# Side-chain swaps in a minibinder against a tRNA methyltransferase 112 homolog

The target, tRNA methyltransferase 112 homolog from Dinophyceae: MRLLTHNMLQCNKKGVQNGFPLRIKASKIVYEETEFNAVFIAAMVRKVEYPALLKAIEDIRHCSIVREDGGPENMSDNNESEPVPELPVLPAELPDNWEDDEALLEKLHTILLDVLLIDGSLVCPESGREFPVEKGIPNMLLHDDEI

The starting design, a 90-residue minibinder: NGESKKIFDEIEKIVNSPEFDNAKDELKELFEQLLDELLVDHSVTDKLFDDIEPTLIYVALEHGWKNKSEMINRFFIAHTKHMEYLEANQ

Modelled complex:
């Protein structure tokens, strides 16, 4: 699950007023590069809840990040795989003219599209309801008594 | 050649056309039909789910859907049920 997707999810449990953003308990995060497209990422960033993105980064910062076919984070030094990049640092607020800042757009692309939550859970900030993430698929199903 | 693929191909045609900006209601209806079909179409591949997700998010954001979270939740519910179907039929 991409962080762009995470920015769109909320807890819809009965009685929850403030089910956004979902907090992240990450067990496995994969880095998978995609082609950078400045026009596309600028269009997406205009629509995302930027403070929620910053909270998601904070929730996942200490989780080990691996490449697609990798095991746990870089435990073998004789591996031919490329190093896993560190999570970019984003500003607390989008600066003026951020749409023309290609270096910033590249960081936003990496965060929104190339970082994938594979295993963990998403947690309602109000109720504490947990939605498991398995194989990159969040299970957003609510029981009949929860709707 | 499932029904889900046919609906998504129609969505992609509209998204890639000059009509995209004026097709808010039509695309929302097609995605609702797609989400319903994904629940019953057992011919769907992981590739099709992977292709649908970014397009669904793109359209929901660009058109400012008020129910975007519900639609995305329904997508993941359908994907979860599909994985359960595959496991049950190994």
């Amino acid at each position: 699950m991409r962080l762009l997707t995470h920015n769109m999810l909320q807890c819809n449990k009965k009685g929850v007023q403030n089910g956004f953003p979902l907090r992240i308990k990450a067990s496995k995060i994969v880095y998978e590069e995609t082609e950078f497209n400045a026009v596309f990422i600028a269009a997406m960033v205009r629509k995302v809840e930027y403070p929620a993105l910053l909270k998601a980064i904070e929730d996942i910062r200490h989780c080990s990040i691996v490449r697609e076919d990798g095991g746990p984070e870089n435990m073998s030094d004789n591996n031919e795989s490329e190093p896993v990049p560190e999570l970019p640092v984003l500003p607390a607020e989008l600066p003026d003219n951020w749409e023309d800042d290609e270096a910033l757009l590249e960081k936003l692309h990496t965060i929104l599209l190339d970082v994938l939550l594979i295993d963990g859970s998403l947690v309602c900030p109000e109720s504490g309801r947990e939605f498991p993430v398995e194989k990159g698929i969040p299970n957003m199903l609510l029981h009949d008594d929860e709707i | 050649n499932g029904e889900s693929k046919k609906i998504f191909d129609e969505i992609e045609k509209i998204v890639n056309s000059p009509e995209f900006d004026n097709a808010k209601d039509e695309l929302k209806e097609l995605f609702e039909q797609l989400l319903d079909e994904l629940l019953v179409d057992h011919s769907v591949t992981d590739k099709l789910f992977d292709d649908i997700e970014p397009t669904l998010i793109y359209v929901a954001l660009e058109h400012g859907w008020k129910n975007k979270s519900e639609m995305i939740n329904r997508f993941f519910i359908a994907h979860t049920k599909h994985m359960e179907y595959l496991e049950a039929n190994q």

The site had a helical part, including target L4, T5, M8, F40, M44 and K47, and a loop part, including R2, L9, Q10, N12 and the stretch from I137 to L141. Binder helix 3 lay against the helical part, while helix 4 ran from target M8 across the loops. All the structures and binding outcomes here were computed, and none was measured.

## N22D

N22D ranked about level with the starting design, which remained the running best. Binder position 22 sat in helix 2, and neither asparagine nor aspartate made lasting contact with the target, so the new charge had no obvious partner there.

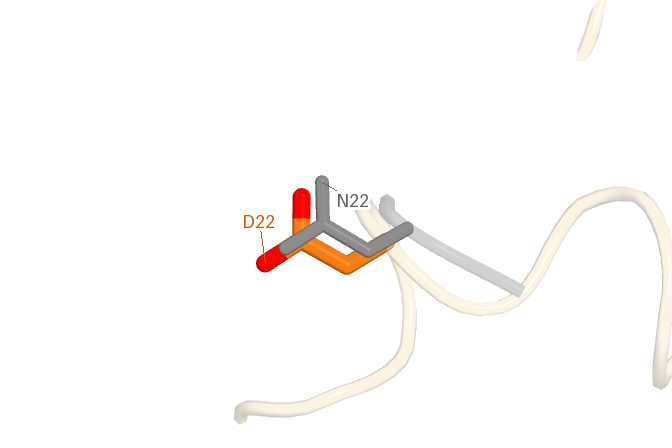
Binder N22D, with the old side chain gray and the new one orange; target residues, blue in other close-ups, are too distant to be drawn. The close-ups each come from a single predicted structure, whose polar contacts are dashed; only those that persist from model to model count as bonds in the text.

## I72W/M83W

The double swap I72W/M83W was predicted to weaken binding and was dropped. On helix 4, W72 met target M8 and L9 as isoleucine had. Binder M83 had rested against target I137, whereas W83 only grazed I137 and K135. The large rings may have fitted poorly, though this mutant alone could not apportion the blame.

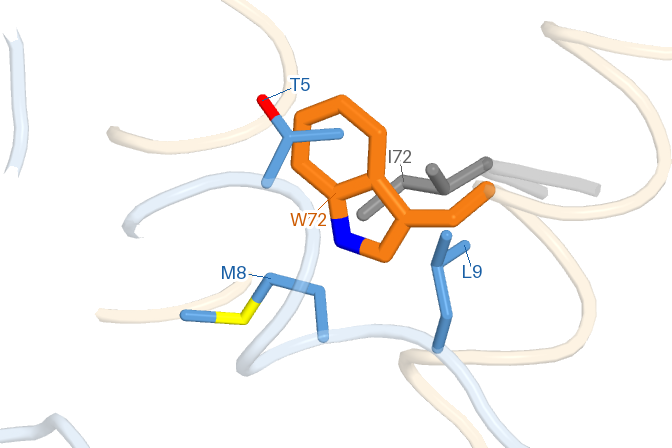
Binder I72W beside target T5, M8 and L9.

## L61E/F76I

L61E/F76I ranked lower than the start. On helix 3, E61 kept leucine's contacts with target M8 and K47, but brought a charge next to the nonpolar methionine. On helix 4, the F76 ring had spanned target T5, L9 and P138, while isoleucine reached only P138. Elsewhere, binder Y58 gained target A43 and binder N73 lost target M140. Either a partly buried charge or the missing ring could have been responsible.

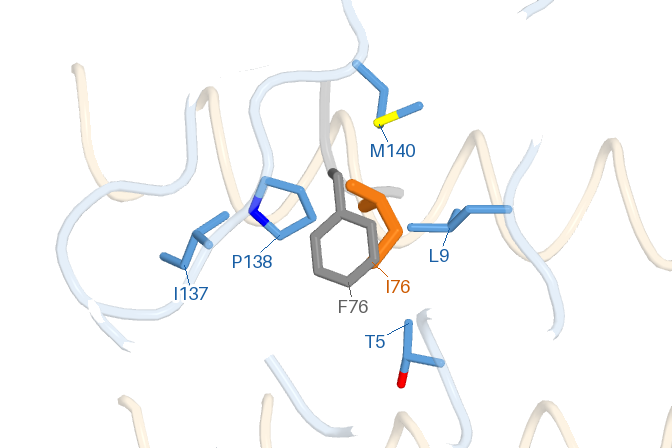
Binder F76I among target T5, L9, I137, P138 and M140.

## I72W

On its own, I72W was predicted to destabilize the complex relative to the start. Tryptophan retained target M8 and L9 and added T5, and binder Y58 picked up target A43. More contact therefore did not mean a better fit, and the likeliest reading is that this space suited a smaller side chain.

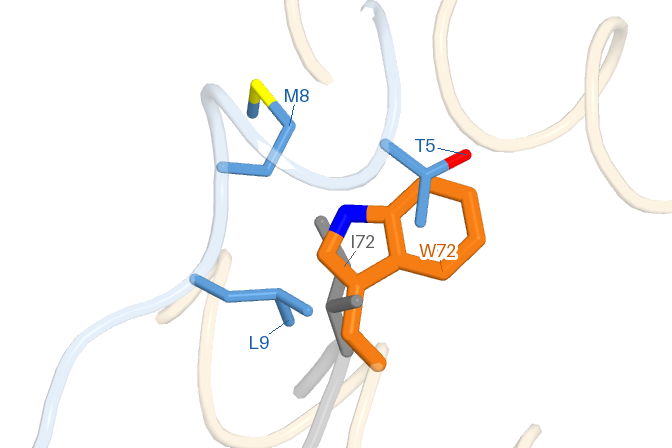
The single binder swap I72W, with target T5, M8 and L9.

## A60Y/I72V

Predicted binding was weaker with A60Y/I72V. On helix 3, tyrosine turned alanine's glancing contact with target M8 into a fuller one, and V72 still touched target M8 and L9. The contacts did not explain the loss. Valine may have filled its space less snugly, or tyrosine may have crowded its neighbours.

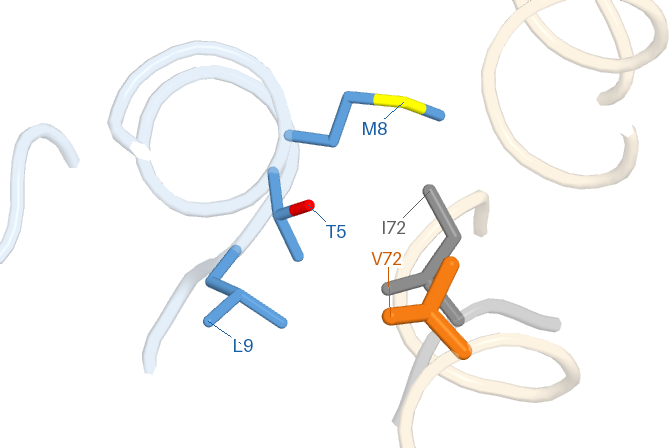
Binder I72V next to target T5, M8 and L9.

## L61R/T80S

The L61R/T80S mutant ranked lower, leaving the start as the running best. R61 kept target M8 and K47, reached N7 and V48, and hydrogen-bonded to N7 and the K47 backbone. On helix 4, T80 had leaned on target N139, but serine only skimmed I137 to N139. Perhaps the new bonds did not repay the cost of stripping water from arginine, or perhaps threonine's methyl group was missed.

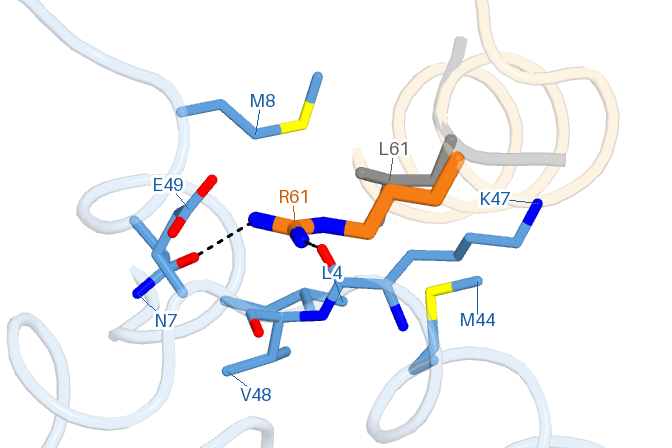
Binder L61R with nearby target residues, including N7, M8, K47 and V48.

## N73Q

N73Q was predicted to strengthen binding and became the running best. This helix 4 residue kept its contact with target M140 and gained a hydrogen bond to target N12. Glutamine carries the same amide as asparagine one carbon farther out, which probably let it reach the polar loop.

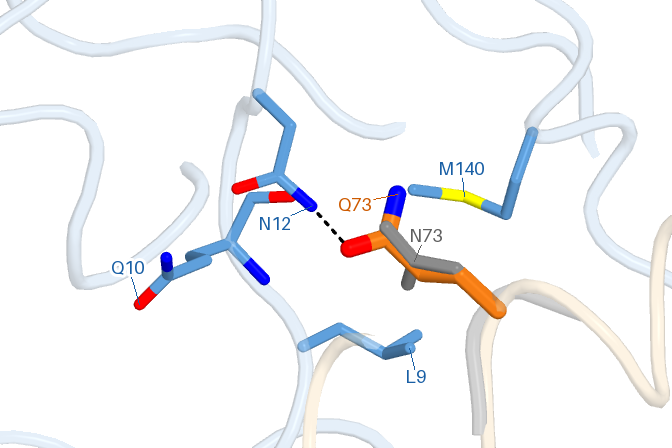
Binder N73Q with target L9, Q10, N12 and M140.

## K68Q

Added to the N73Q design, K68Q ranked far lower and was not kept. Both side chains lay against target M8 from helix 4, so the contacts offered no explanation for so large a fall. Lysine's charge or its longer aliphatic stem may have mattered.

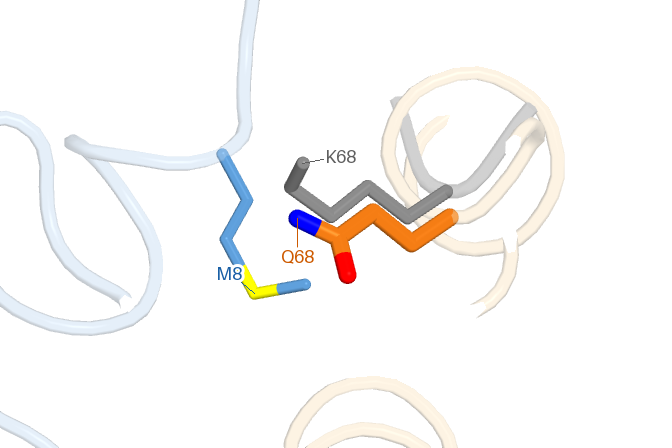
Binder K68Q beside target M8.

## Q73H

Q73H left predicted binding about the same, and glutamine stayed. Histidine gave up target N12 and M140, instead touching L9 and Q10 and hydrogen-bonding to the Q10 backbone. Binder T80 gained target L141, while binder S69 lost its packing against target Q10. Apparently either polar side chain could reach this loop and find a partner.

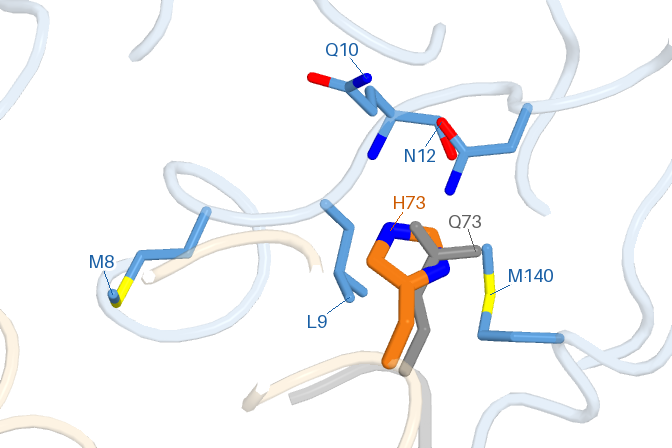
Binder Q73H among target M8, L9, Q10, N12 and M140.

## P54F

P54F was predicted to stabilize the complex, making P54F/N73Q the running best. Proline had made no persistent contact, whereas phenylalanine met the ring of target F40. Binder D50 and E53 also formed salt bridges with target R2, and binder Q73 settled against target N12. Aromatic packing plausibly helped, as might removing a proline from helix 3, since proline cannot donate a backbone hydrogen bond.

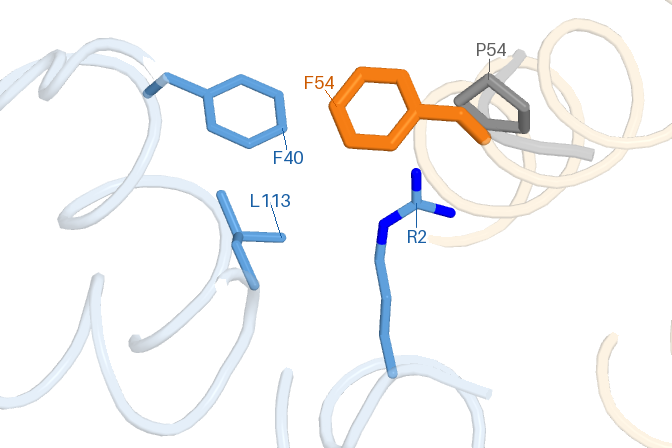
Binder P54F with target R2, F40 and L113.

## T80Q

Against P54F/N73Q, T80Q ranked lower. Glutamine lost threonine's contact with target N139 and merely brushed I137. Binder I77 also came away from target M140 and L141, and binder Q73 lost its packing with target N12. The longer side chain may have disturbed how helix 4 sat on the loops.

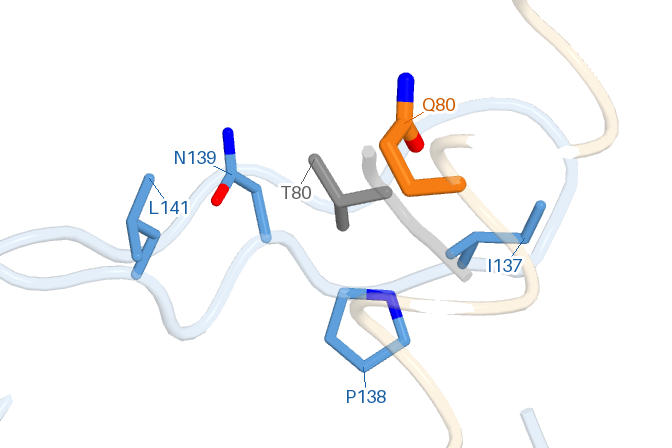
Binder T80Q near target I137, P138, N139 and L141.

## I57F/E84R

With I57F/E84R, predicted binding was far weaker. On helix 3, I57 had fitted against target L4, T5 and M8, and phenylalanine lost L4. Position 84 on helix 4 stayed marginal, near target L141 and now N139. Binder E87 gained a salt bridge to target K135, but binder E53 lost its bridge to target R2, and binder F54 and K68 parted from target F40 and M8, respectively. A ring wedging the interface open would fit this pattern, although neither swap was tried alone.

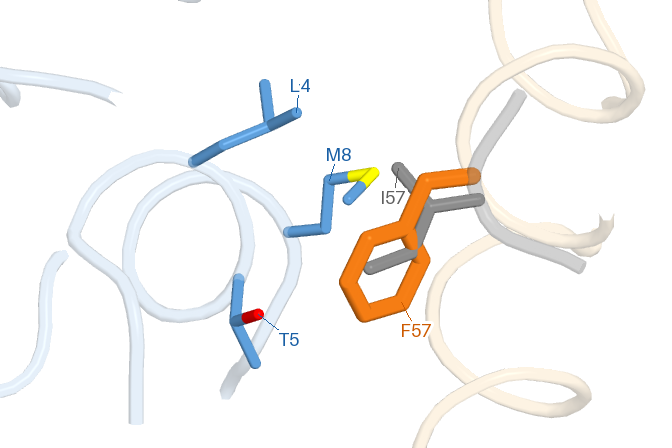
Binder I57F facing target L4, T5 and M8.

## F76H/M83I

F76H/M83I was predicted to destabilize the complex greatly. H76 touched target I137 and P138 but let go of T5 and L9, and I83 had only a fleeting hold on methionine's former partner, target I137. Hydrogen bonds from binder E53 to target T5 and from binder Q73 to target N12 disappeared, as did the packing of binder S69 with target Q10. A smaller, more polar ring probably suited this largely nonpolar patch poorly, though M83I may have contributed.

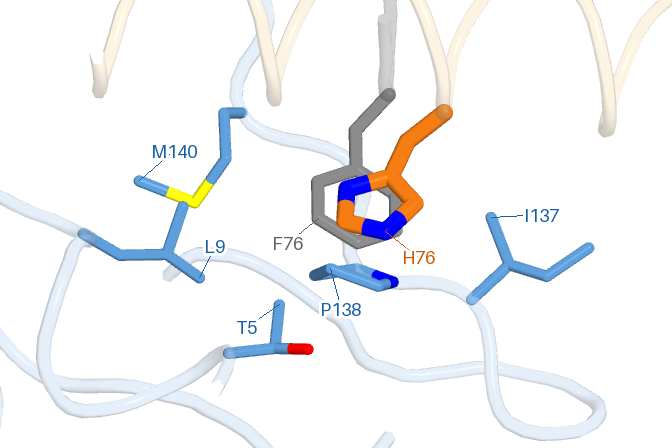
Binder F76H with target T5, L9, I137, P138 and M140.

## F76R

F76R ranked lower, so P54F/N73Q remained the running best. Of phenylalanine's target partners, arginine kept only P138. Binder E53, F54 and Q73 gained contacts with target T5, L113 and L9, respectively, but E53 lost its salt bridge to target R2 and Q73 lost target N12. Every replacement for binder F76 had shed target T5 and L9, suggesting that the phenyl ring was valuable for bridging them to P138.

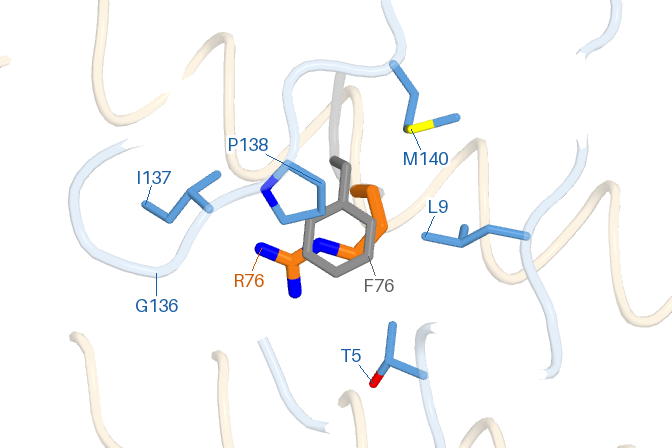
Binder F76R with surrounding target residues, including T5, L9 and P138.

## I57A/I72L

I57A/I72L ranked higher and was carried forward. A57 kept only target L4, giving up T5 and M8, while L72 reached both T5 and M8 where isoleucine had by then touched just M8. Binder E53 gained packing with target T5 and a hydrogen bond to the target R2 backbone, and binder F54 reached target L4. Binder Q73 and T80 lost their packing with target N12 and N139, respectively. Alanine may have let helix 3 settle closer while leucine covered the vacated surface, but neither swap could be credited alone.

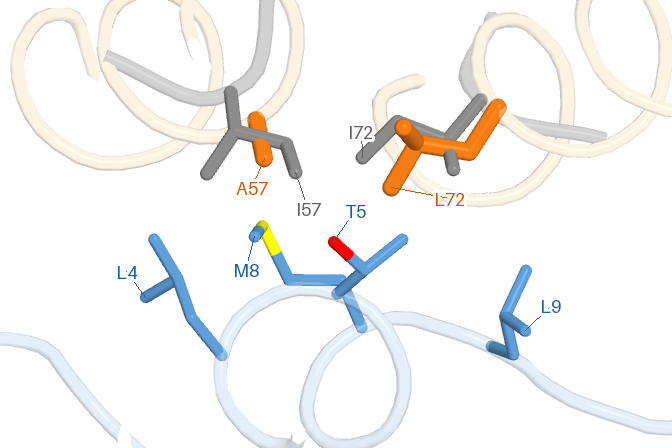
Binder I57A and I72L around target L4, T5, M8 and L9.

## Y58E

Y58E made no clear difference to the ranking, and the running best kept its tyrosine. From helix 3, glutamate contacted target F40 and M44 as the ring had. Binder E62 gained target M44, binder F54 lost target L4 and M44, and binder E53 lost its bond to the target R2 backbone. An aromatic ring seemed dispensable at position 58.

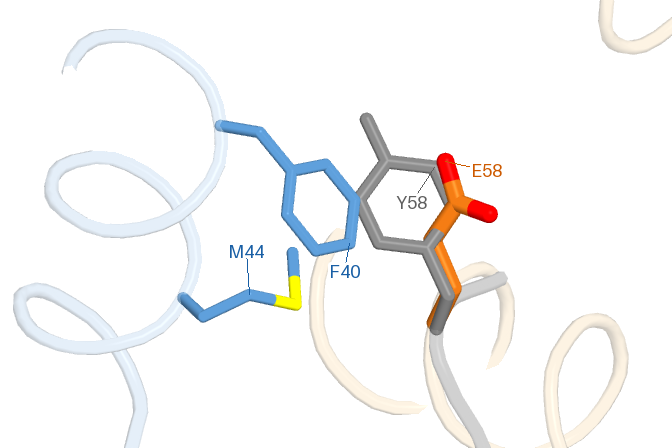
Binder Y58E beside target F40 and M44.

## P54F/I57A/I72L/N73Q

The best design overall carried P54F/I57A/I72L/N73Q. It ranked far higher than the start, and its interface was predicted with confidence.

Its sequence: NGESKKIFDEIEKIVNSPEFDNAKDELKELFEQLLDELLVDHSVTDKLFDDIEFTLAYVALEHGWKNKSEMLQRFFIAHTKHMEYLEANQ

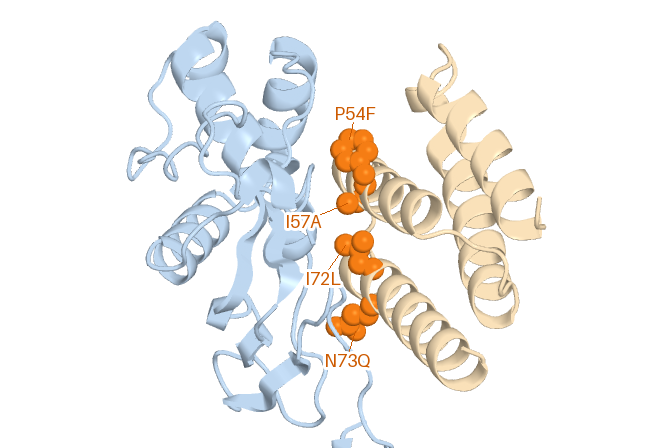
The final complex, with the target pale blue, the binder pale orange and the side chains that differ from the start as orange spheres.

## What this target wants from a binder

The predictions favored a nonpolar centre of well-matched side chains: binder L61 and L72 around target M8, F76 bridging target T5, L9 and P138, and F54 against target L4, F40, M44 and L113. A small residue at binder position 57 did well when paired with leucine at 72. Farther along helix 4, I77 covered target M140 and L141, and H79 and M83 met target I137.

Around that centre, the favored design used polar partners. Acidic binder D50 and E53 paired with target R2, binder S69 bonded to the target backbone at M8 and Q10, and binder Q73 reached target Q10 and N12, with histidine ranking about as well. Lysine was strongly preferred to glutamine at binder position 68, whereas positions 22 and 58 tolerated acidic swaps.

On the binder, the predictions disfavored tryptophan at 72, glutamine at 80 and giving up phenylalanine at 76. A ring at 57, a charge at 61 and replacements for M83 also looked unfavorable, though that evidence came only from double mutants.